Refining a nanobody against an ImmA/IrrE family metallo-endopeptidase

The starting design is a 116-residue nanobody that rests all three of its binding loops, the CDRs, on an ImmA/IrrE family metallo-endopeptidase from Microbacteriaceae. All structures and changes in binding are computed predictions, unconfirmed by measurement.

Target sequence: MAGRVDQAALKLLDDRGIPESLSMMDLQRRLQDITGRDLEYYVASNLEGKEIHGVWGSDLEQNVDMVYCPPGNPTVQYFIIQHEHGHMIASPNGAGKNIGANPEIVELLGTAIPLGRRLDFTFQHSDFSAEEERLAEMVGAELAVRVLRYEKGRGKDFQFGRVFER

Starting design: QVQLVESGGGLVQPGGRLRLSCAASGFTGNTYDAQWYRQSPGTERELVAAISPRGWKIDYGDSVKGRFTISRDNAKTTVYLEMNSLKPEDTATYYCSASVVFEQYWGRGTQVTVSS

Modelled complex:
């Protein structure tokens, strides 16, 4: 699939200054520079088997983005996270909707969200159009290639951090 | 280059206390989860405590819950383990660990020995 959508994803990444080969840690840093927020990652067992595979939310009070993925195969987790990174590249301020604290998402992530923080959270439930999801998928796929290009040069297998798995 | 350096281990009597420190360098900001693990000879390495980048999520191993406290000072890029009410079964090599998404880094460890 090397059409205009692919070239739009490449142009967007070039405009954001994302190199063609980079580590995941460097990508994380660059995403933080693009959004102006810290970026944290979590494994949320409540996502296992759900239609929602990944969640990107923001706590604007604490100036932090949070990306959640289900437990399981690290390769699957990698691509889920890169899809959410695609949204952050394409729409760093979110989907343009401020839904506030979404009770369904809060309940879905309940065990992954620290107690006493729910009143300060602002989650941006993913309410992207089909076109926005397609763009995020294409951007995320290209990010995945660029990080794999760097990591293959080092012979590493991907393994997500396990501290917060359920 | 990421580096984790533990300090603060030593010999202590039962019921005593110790504070372990883990100096972290080479990370891009405060983007890592931090953990303490321990290992006694002939056993598998076990999780002691873990803390998320901002301290929002903290986990403890069942055997240390209520006695140990993990914390971090992000301005000093240092992770701590306060160990109280130490028991002989806490004797182990304690390792600092840090996770950045698909990377896990380890320190060389510091020995804690609890005996009379």
């Amino acid at each position: 699939m090397a059409g205009r959508v692919d070239q739009a994803a490449l142009k967007l990444l070039d405009d954001r200054g994302i190199p063609e080969s980079l580590s995941m840690m460097d990508l994380q840093r660059r995403l933080q520079d693009i959004t102006g927020r810290d970026l944290e990652y979590y494994v949320a067992s409540n996502l296992e088997g759900k239609e929602i595979h990944g969640v990107w939310g923001s706590d604007l009070e604490q100036n932090v983005d949070m990306v959640y993925c289900p437990p399981g195969n690290p390769t699957v987790q990698y691509f889920i996270i890169q899809h959410e990174h695609g949204h952050m590249i394409a729409s760093p301020n979110g989907a343009g909707k401020n839904i506030g604290a979404n009770p369904e998402i809060v309940e879905l992530l309940g065990t992954a969200i620290p107690l006493g923080r729910r009143l300060d959270f602002t989650f941006q439930h993913s309410d992207f159009s089909a076109e926005e999801e397609r763009l995020a998928e294409m951007v995320g796929a290209e990010l995945a290639v660029r990080v794999l290009r760097y990591e293959k040069g080092r012979g590493k297998d991907f393994q997500f951090g396990r501290v917060f798995e359920r | 280059q990421v580096q984790l350096v533990e300090s603060g281990g030593g010999l202590v009597q039962p019921g005593g206390r110790l504070r372990l420190s883990c100096a972290a360098s080479g990370f891009t900001g405060n983007t890592y989860d931090a953990q303490w693990y321990r290992q006694s000879p002939g056993t598998e390495r076990e999780l002691v405590a873990a803390i998320s980048p901002r301290g929002w999520k903290i986990d403890y191993g069942d055997s240390v819950k209520g006695r140990f406290t993990i914390s971090r000072d992000n301005a000093k890029t240092t992770v701590y383990l306060e160990m109280n009410s130490l028991k002989p079964e806490d004797t182990a090599t304690y390792y600092c660990s840090a996770s950045v998404v698909f990377e896990q880094y380890w320190g060389r460890g510091t020995q804690v020995t609890v005996s009379s």

Numbering is sequential along each chain rather than by an antibody scheme. In CDR1, binder Thr31 hydrogen-bonds through its backbone to target Gln28. In CDR2, binder Arg54 forms salt bridges with target Asp38 and Glu40, while binder Trp56 lies against target Pro114 and its neighbours. In CDR3, binder Val101 and Phe102 meet a hydrophobic patch that includes target Met24, Tyr78, Phe158 and Phe160. Each variant is built on and compared with the reference, the best design so far. Substitutions always refer to the binder.

The first variant is p.Thr28Ser + p.Glu103Arg. Thr28 rests on target Arg29, and Glu103 pairs with target Arg154 while lying near target Glu151. The modelled interface is plausibly less stable, and no reliable pose emerges. Reversing the charge at 103 may forfeit a useful acidic group, though the smaller serine could also contribute.

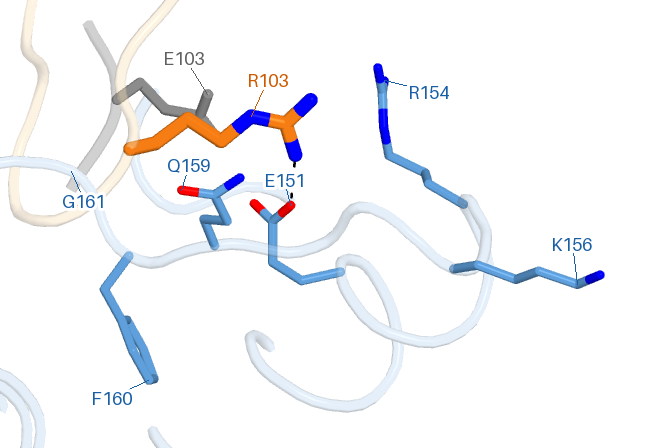
p.Glu103Arg near target Glu151 and Arg154, with the old side chain gray, the new one orange and target residues blue. Only one of the repeated predictions is pictured each time, with dashes for its possible hydrogen bonds; only those that persist from model to model count as bonds in the text.

In p.Ala50Val + p.Trp56Gln, Ala50 has no consistent contact, whereas Trp56 lies against target Gln62, Val64, Pro114 and Arg117. With these substitutions, predicted binding appears diminished, and the placement is uncertain. Glutamine probably cannot replace the broad ring surface of tryptophan.

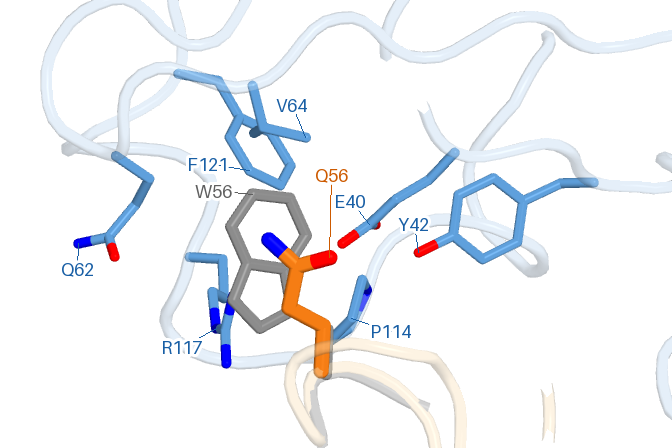
p.Trp56Gln, overlaid on the reference pose, near target Gln62, Val64, Pro114 and Arg117.

Next comes p.Asp33Asn + p.Tyr105Lys. Asp33 sits against target Phe164, and Tyr105 grazes target Met25. The predicted outcome relative to the reference is a large gain, and this variant becomes the reference. Asn33 keeps the Phe164 contact and Lys105 settles onto Met25. Binder Thr31, Arg54 and Val100 pick up target Glu40, Val64 and Tyr41 respectively, while binder Phe102 leaves target Ile81. Removing a charge beside an aromatic ring may help, as may the flexible stem of lysine, but their shares cannot be separated.

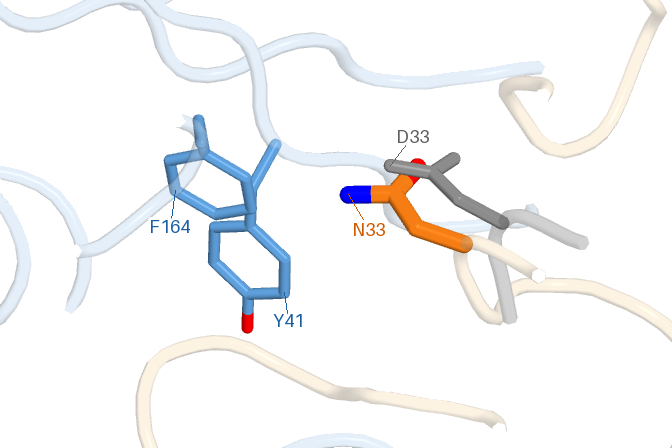
p.Asp33Asn beside target Tyr41 and Phe164.

The variant p.Trp56Asp + p.Phe102Met replaces two aromatics. Trp56 touches target Gln62, Pro114 and Arg117, and Phe102 touches target Pro74, Tyr78, Phe158, Phe160 and Gly161. Predicted affinity falls sharply, with no dependable pose. This second setback involving Trp56 suggests that small polar side chains serve poorly there, and leaves the effect of methionine open.

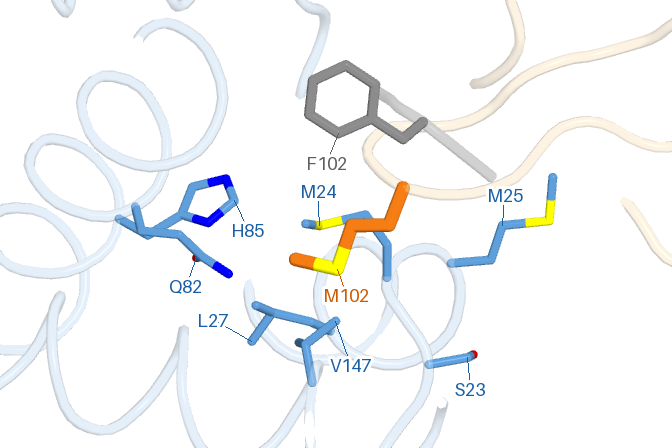
p.Phe102Met, overlaid on the reference pose, near target Met24, Leu27 and Val147.

In p.Pro53Phe + p.Glu103Thr, Pro53 rests on target Glu40. Glu103, in the current reference, hydrogen-bonds to the backbone of target Met24 and Met25. The modelled interface is plausibly much less stable, and the binder cannot be placed reliably. Phenylalanine may crowd a snug turn, and threonine is short and uncharged where a carboxylate can reach backbone amides.

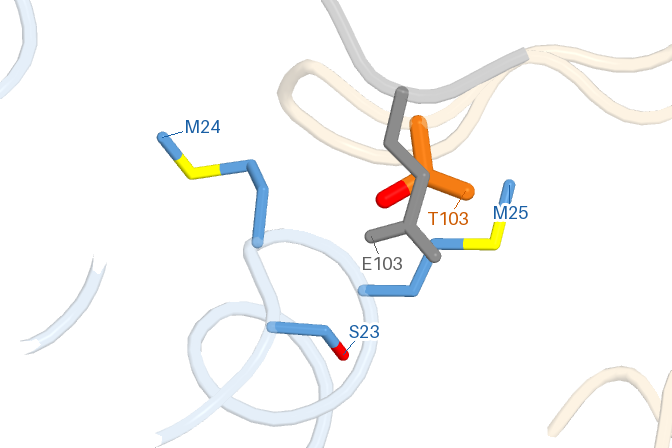
p.Glu103Thr, overlaid on the reference pose, beside target Ser23, Met24 and Met25.

The pair p.Ser99His + p.Val101His alters CDR3, where Ser99 brushes target Met25 and Val101 nestles against target Met24, Tyr41 and Ile81. In its presence, predicted binding appears greatly diminished, without a settled pose. A bulky, polar imidazole probably fits badly in valine's hydrophobic site, although His99 may share the blame.

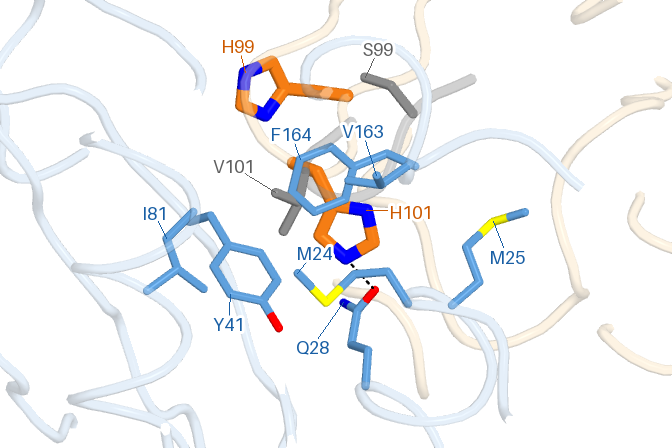
p.Ser99His and p.Val101His among target Met24, Met25, Tyr41, Ile81 and Phe164.

In p.Phe27Leu + p.Asp59Asn, Phe27 leans on target Met25, and Asp59 is only just in touch with target Arg166. The computed outcome is a large loss. The binder adopts another pose, in which Leu27 still meets Met25 and Asn59 skims target Gln62 and Leu115. Losing a ring that supports CDR1, or an attraction to Arg166, could be responsible, but the contacts do not settle it.

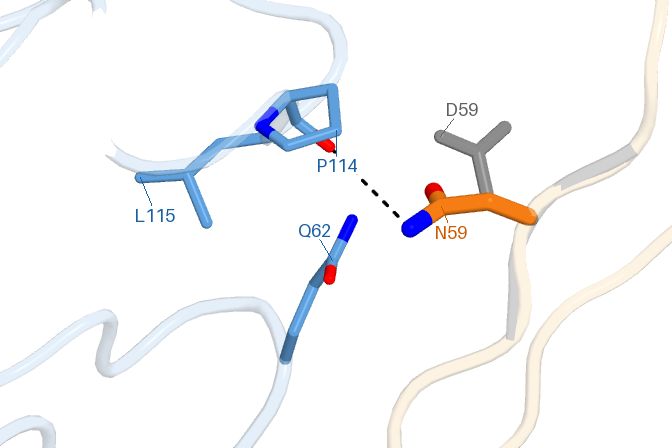
p.Asp59Asn near target Gln62, Pro114 and Leu115, with the reference binder overlaid on the new pose.

The following variant is p.Thr31Ser + p.Phe102Met. Thr31 hydrogen-bonds to target Gln28 and Gln32 and touches target Asp38 and Glu40, while Phe102 lies among target Tyr78, Phe158 and Phe160. Predicted affinity rises, and both substitutions enter the reference. Ser31 keeps the backbone bond to Gln28 and gains a hydrogen bond to Glu40. Met102 meets target Met24, Tyr78, Glu151 and Phe158, and binder Glu103 adds a bond to target Ser23. Dropping a methyl group may let the hydroxyl at 31 reorient. Methionine is evidently tolerated here, which points to p.Trp56Asp as the likelier cause of the earlier loss.

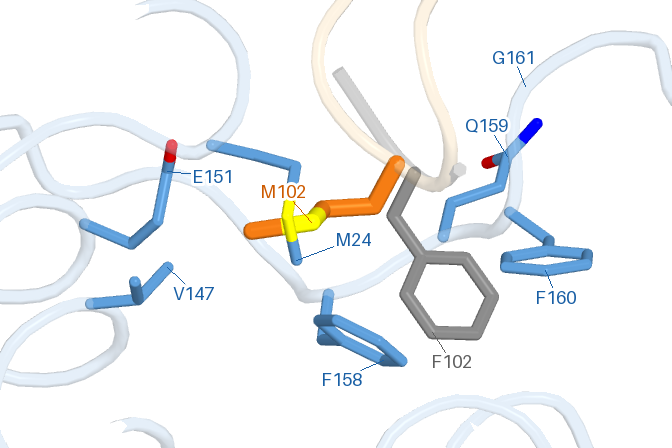
p.Phe102Met among target Met24, Val147, Glu151, Phe158 and Phe160.

In p.Asn33Arg + p.Val100Asp, Asn33 now only grazes target Val163 and Phe164, and Val100 lies against target Met25, Gln28 and Tyr41. The predicted interface is plausibly far less stable. The pose changes, with Arg33 forming a salt bridge to target Glu40 and a hydrogen bond to target Tyr42, and Asp100 retaining only Met25. An attractive new salt bridge need not improve a design, and here the cost may lie in putting a charge on a largely nonpolar surface.

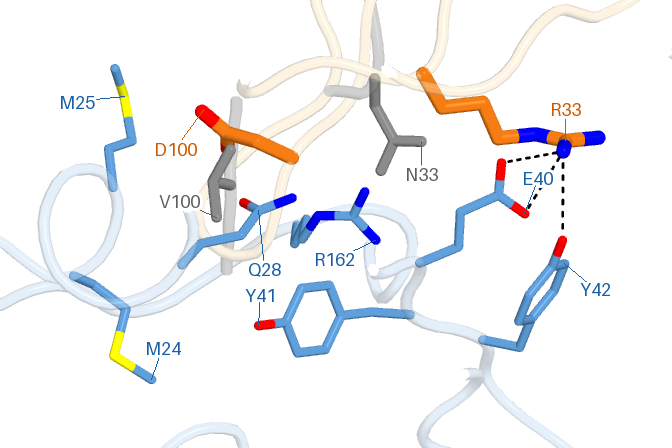
p.Asn33Arg and p.Val100Asp near target Met25, Gln28, Glu40, Tyr41 and Tyr42.

The variant p.Asn33Trp + p.Ser99Gln changes the same loosely placed Asn33, along with Ser99, which skims target Met25 and Gly161. Predicted binding appears enhanced, and this becomes the reference. Trp33 hydrogen-bonds to the backbone of target Tyr41 and lies against target Tyr42 and Val163, while Gln99 reaches target Phe164. Binder Asp59 gains a salt bridge to target Arg166, and binder Met102 adds target Phe160. The larger, neutral side chains probably fill space that was poorly used.

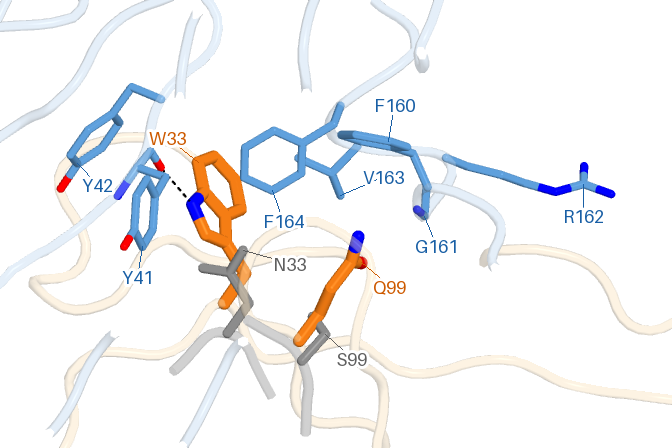
p.Asn33Trp and p.Ser99Gln beside target Tyr41, Tyr42, Val163 and Phe164.

In p.Phe27Leu + p.Glu103Lys, Phe27 touches target Met25, and Glu103 bonds to the backbone of target Met24 and Met25. Against the reference, the predicted outcome is a large loss, with no trustworthy pose. Lysine cannot accept those hydrogen bonds, but Leu27 has also featured in an earlier loss, so either may be at fault.

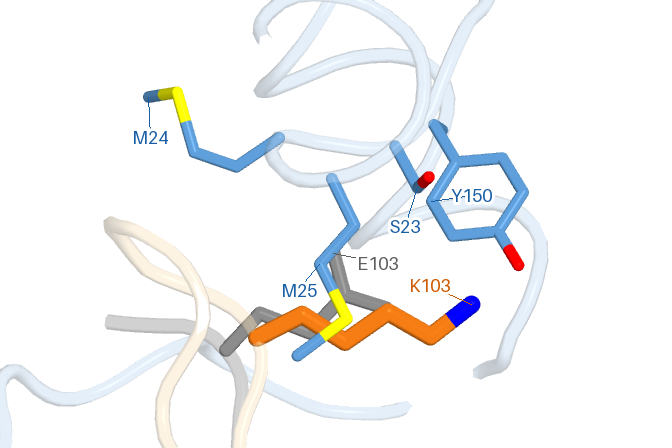
p.Glu103Lys, overlaid on the reference pose, near target Ser23, Met24, Met25 and Tyr150.

With p.Gln99Thr + p.Met102Phe, the residues replaced are Gln99, on target Phe164, and Met102, on target Met24, Tyr78, Phe158 and Phe160. Predicted affinity holds about steady, and the reference stays. Phe102 keeps those partners and adds target Val147 and Glu151, whereas Thr99 only brushes target Val163 and Phe164. Binder Trp33 loses Val163, and binder Val101 loses Phe160. Gains and losses may cancel, and either large hydrophobic residue seems acceptable at 102.

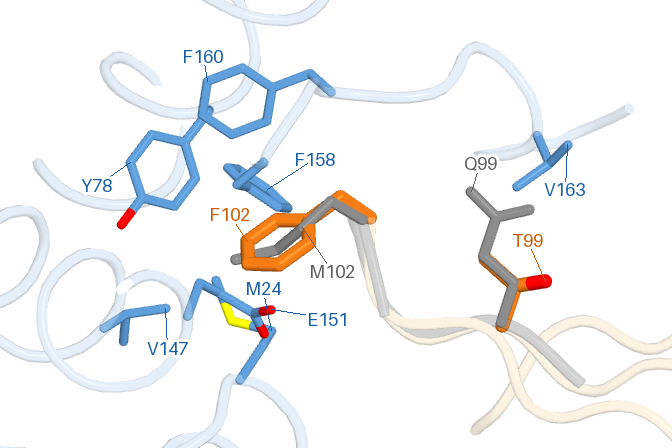
p.Gln99Thr and p.Met102Phe among target Met24, Tyr78, Phe158, Phe160 and Val163.

In p.Ser31His + p.Val101Ile, Ser31 bonds to target Gln28 and Glu40, and Val101 is surrounded by target Met24, Tyr41, Ile81 and Phe160. The modelled interface is plausibly much less stable, and no clear pose is found. Both replacements add bulk, so one or both sites may have little spare room.

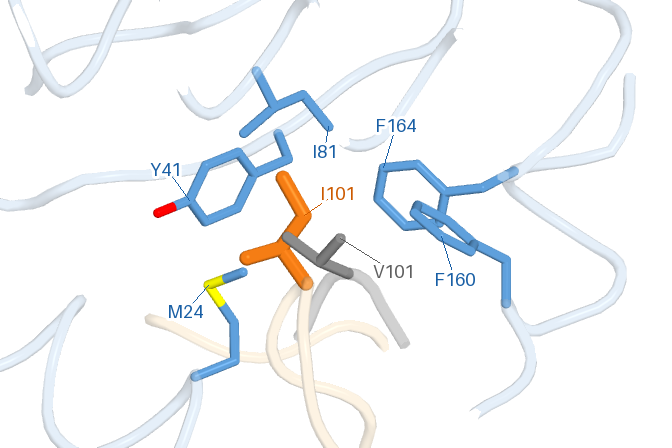
p.Val101Ile, overlaid on the reference pose, among target Met24, Tyr41, Ile81 and Phe160.

The pair p.Ser31Ile + p.Pro53Ser changes two residues that both touch target Glu40. Predicted binding appears strongly diminished. The binder shifts, and neither new residue keeps a consistent contact. Isoleucine lacks the hydroxyl that can bond to Glu40, and serine may loosen a turn that proline holds rigid.

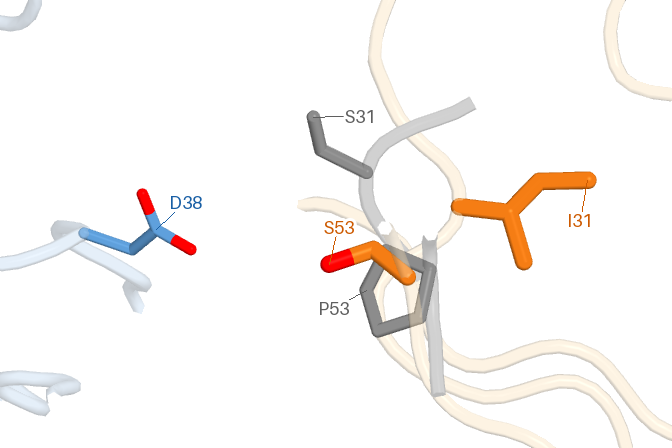
p.Ser31Ile and p.Pro53Ser near target Asp38, with the reference binder overlaid on the new pose.

In p.Met102Glu + p.Glu103Ser, Met102 occupies the aromatic patch around target Tyr78, and Glu103 holds the backbone of target Met24 and Met25. The computed outcome is a large loss, leaving the placement unresolved. Moving the acid one position along probably buries a charge among nonpolar groups while giving up its backbone bonds.

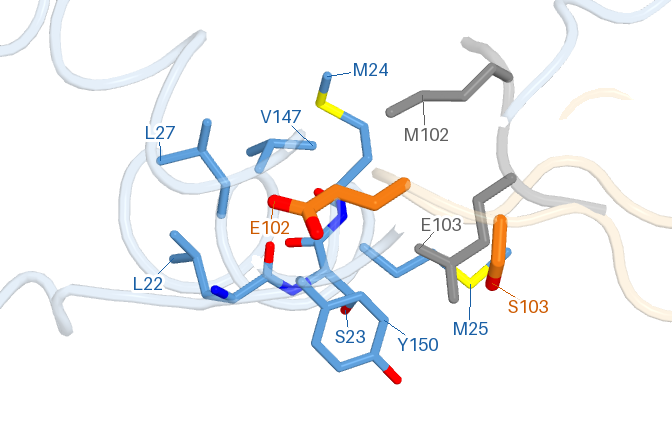
p.Met102Glu and p.Glu103Ser, overlaid on the reference pose, near target Ser23, Met24, Met25 and Val147.

The variant p.Asp59Phe + p.Val101Thr replaces Asp59, paired with target Arg166, and Val101, set against target Met24, Tyr41, Ile81 and Phe160. Predicted affinity falls steeply, and no convincing pose remains. Phenylalanine cannot form the salt bridge, and threonine, though shaped like valine, brings a hydroxyl into an oily site. Either could explain the drop.

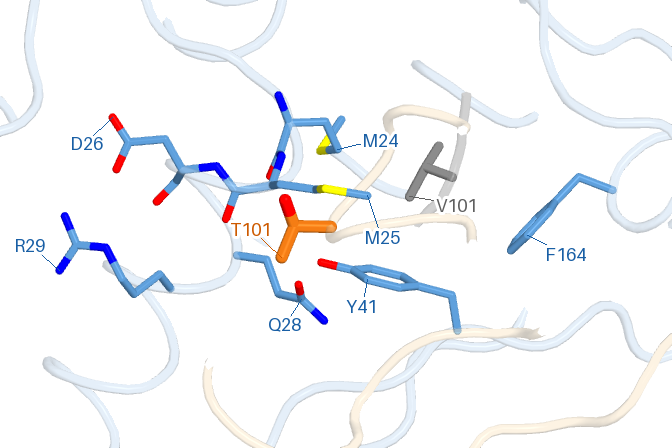
p.Val101Thr, overlaid on the reference pose, near target Met24, Met25, Gln28 and Tyr41.

In p.Pro53Thr + p.Arg54Ala, Pro53 rests on target Glu40. Arg54 forms salt bridges with target Asp38 and Glu40, bonds to target Gln62 and touches target Val64. The predicted interface is plausibly far less stable, with no reliable pose. Alanine can supply neither the charge nor the reach of arginine, and losing proline may compound the damage.

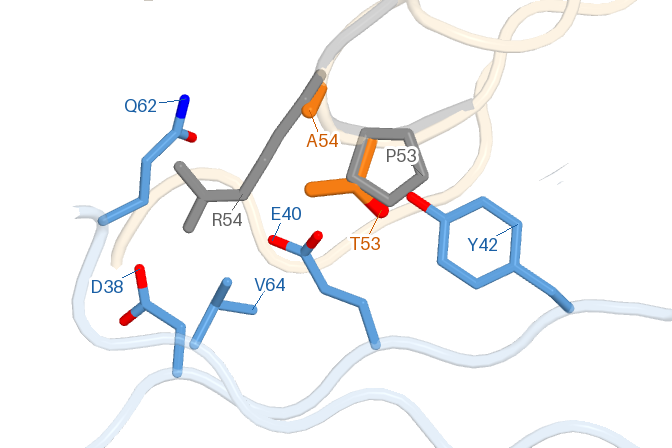
p.Pro53Thr and p.Arg54Ala, overlaid on the reference pose, near target Asp38, Glu40, Gln62 and Val64.

The best design overall carries p.Thr31Ser + p.Asp33Trp + p.Ser99Gln + p.Phe102Met + p.Tyr105Lys. It is predicted to bind far better than the starting design, with a confidently modelled interface.

Final design: QVQLVESGGGLVQPGGRLRLSCAASGFTGNSYWAQWYRQSPGTERELVAAISPRGWKIDYGDSVKGRFTISRDNAKTTVYLEMNSLKPEDTATYYCSAQVVMEQKWGRGTQVTVSS

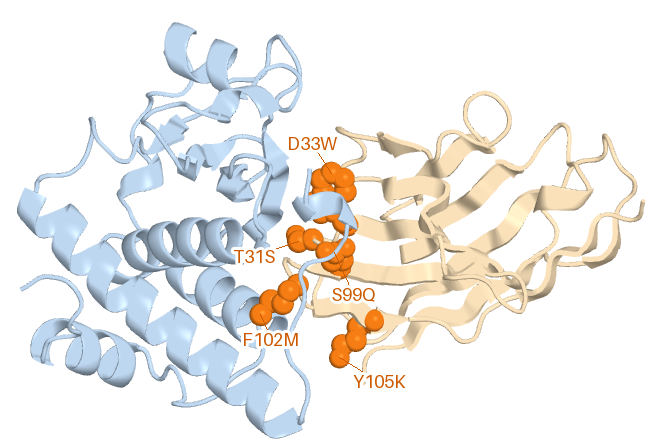
The final complex, with the target pale blue, the binder pale orange and side chains that differ from the start as orange spheres.

Because substitutions came in pairs, the preferences at single positions are inferences. The predictions favor a hydrophobic CDR3 tip, with valine at binder positions 100 and 101 against target Met24, Met25 and Tyr41, and methionine or phenylalanine at 102 against target Tyr78, Phe158 and Phe160. Beside the tip, they favor binder Glu103 on the backbone of target Met24 and Met25, with binder Phe27 and Lys105 resting on Met25.

Around target Asp38 and Glu40, they favor a small hydroxyl side chain at binder position 31, proline at 53 and arginine at 54. Binder Trp33 suits target Tyr42 and Val163, binder Gln99 reaches target Phe164, binder Trp56 covers target Pro114 and Arg117, and binder Asp59 complements target Arg166. The predictions argue against charged or polar groups in the hydrophobic tip, extra bulk at binder positions 31 and 101, and giving up Phe27, Pro53, Arg54, Trp56, Asp59 or Glu103 in the binder.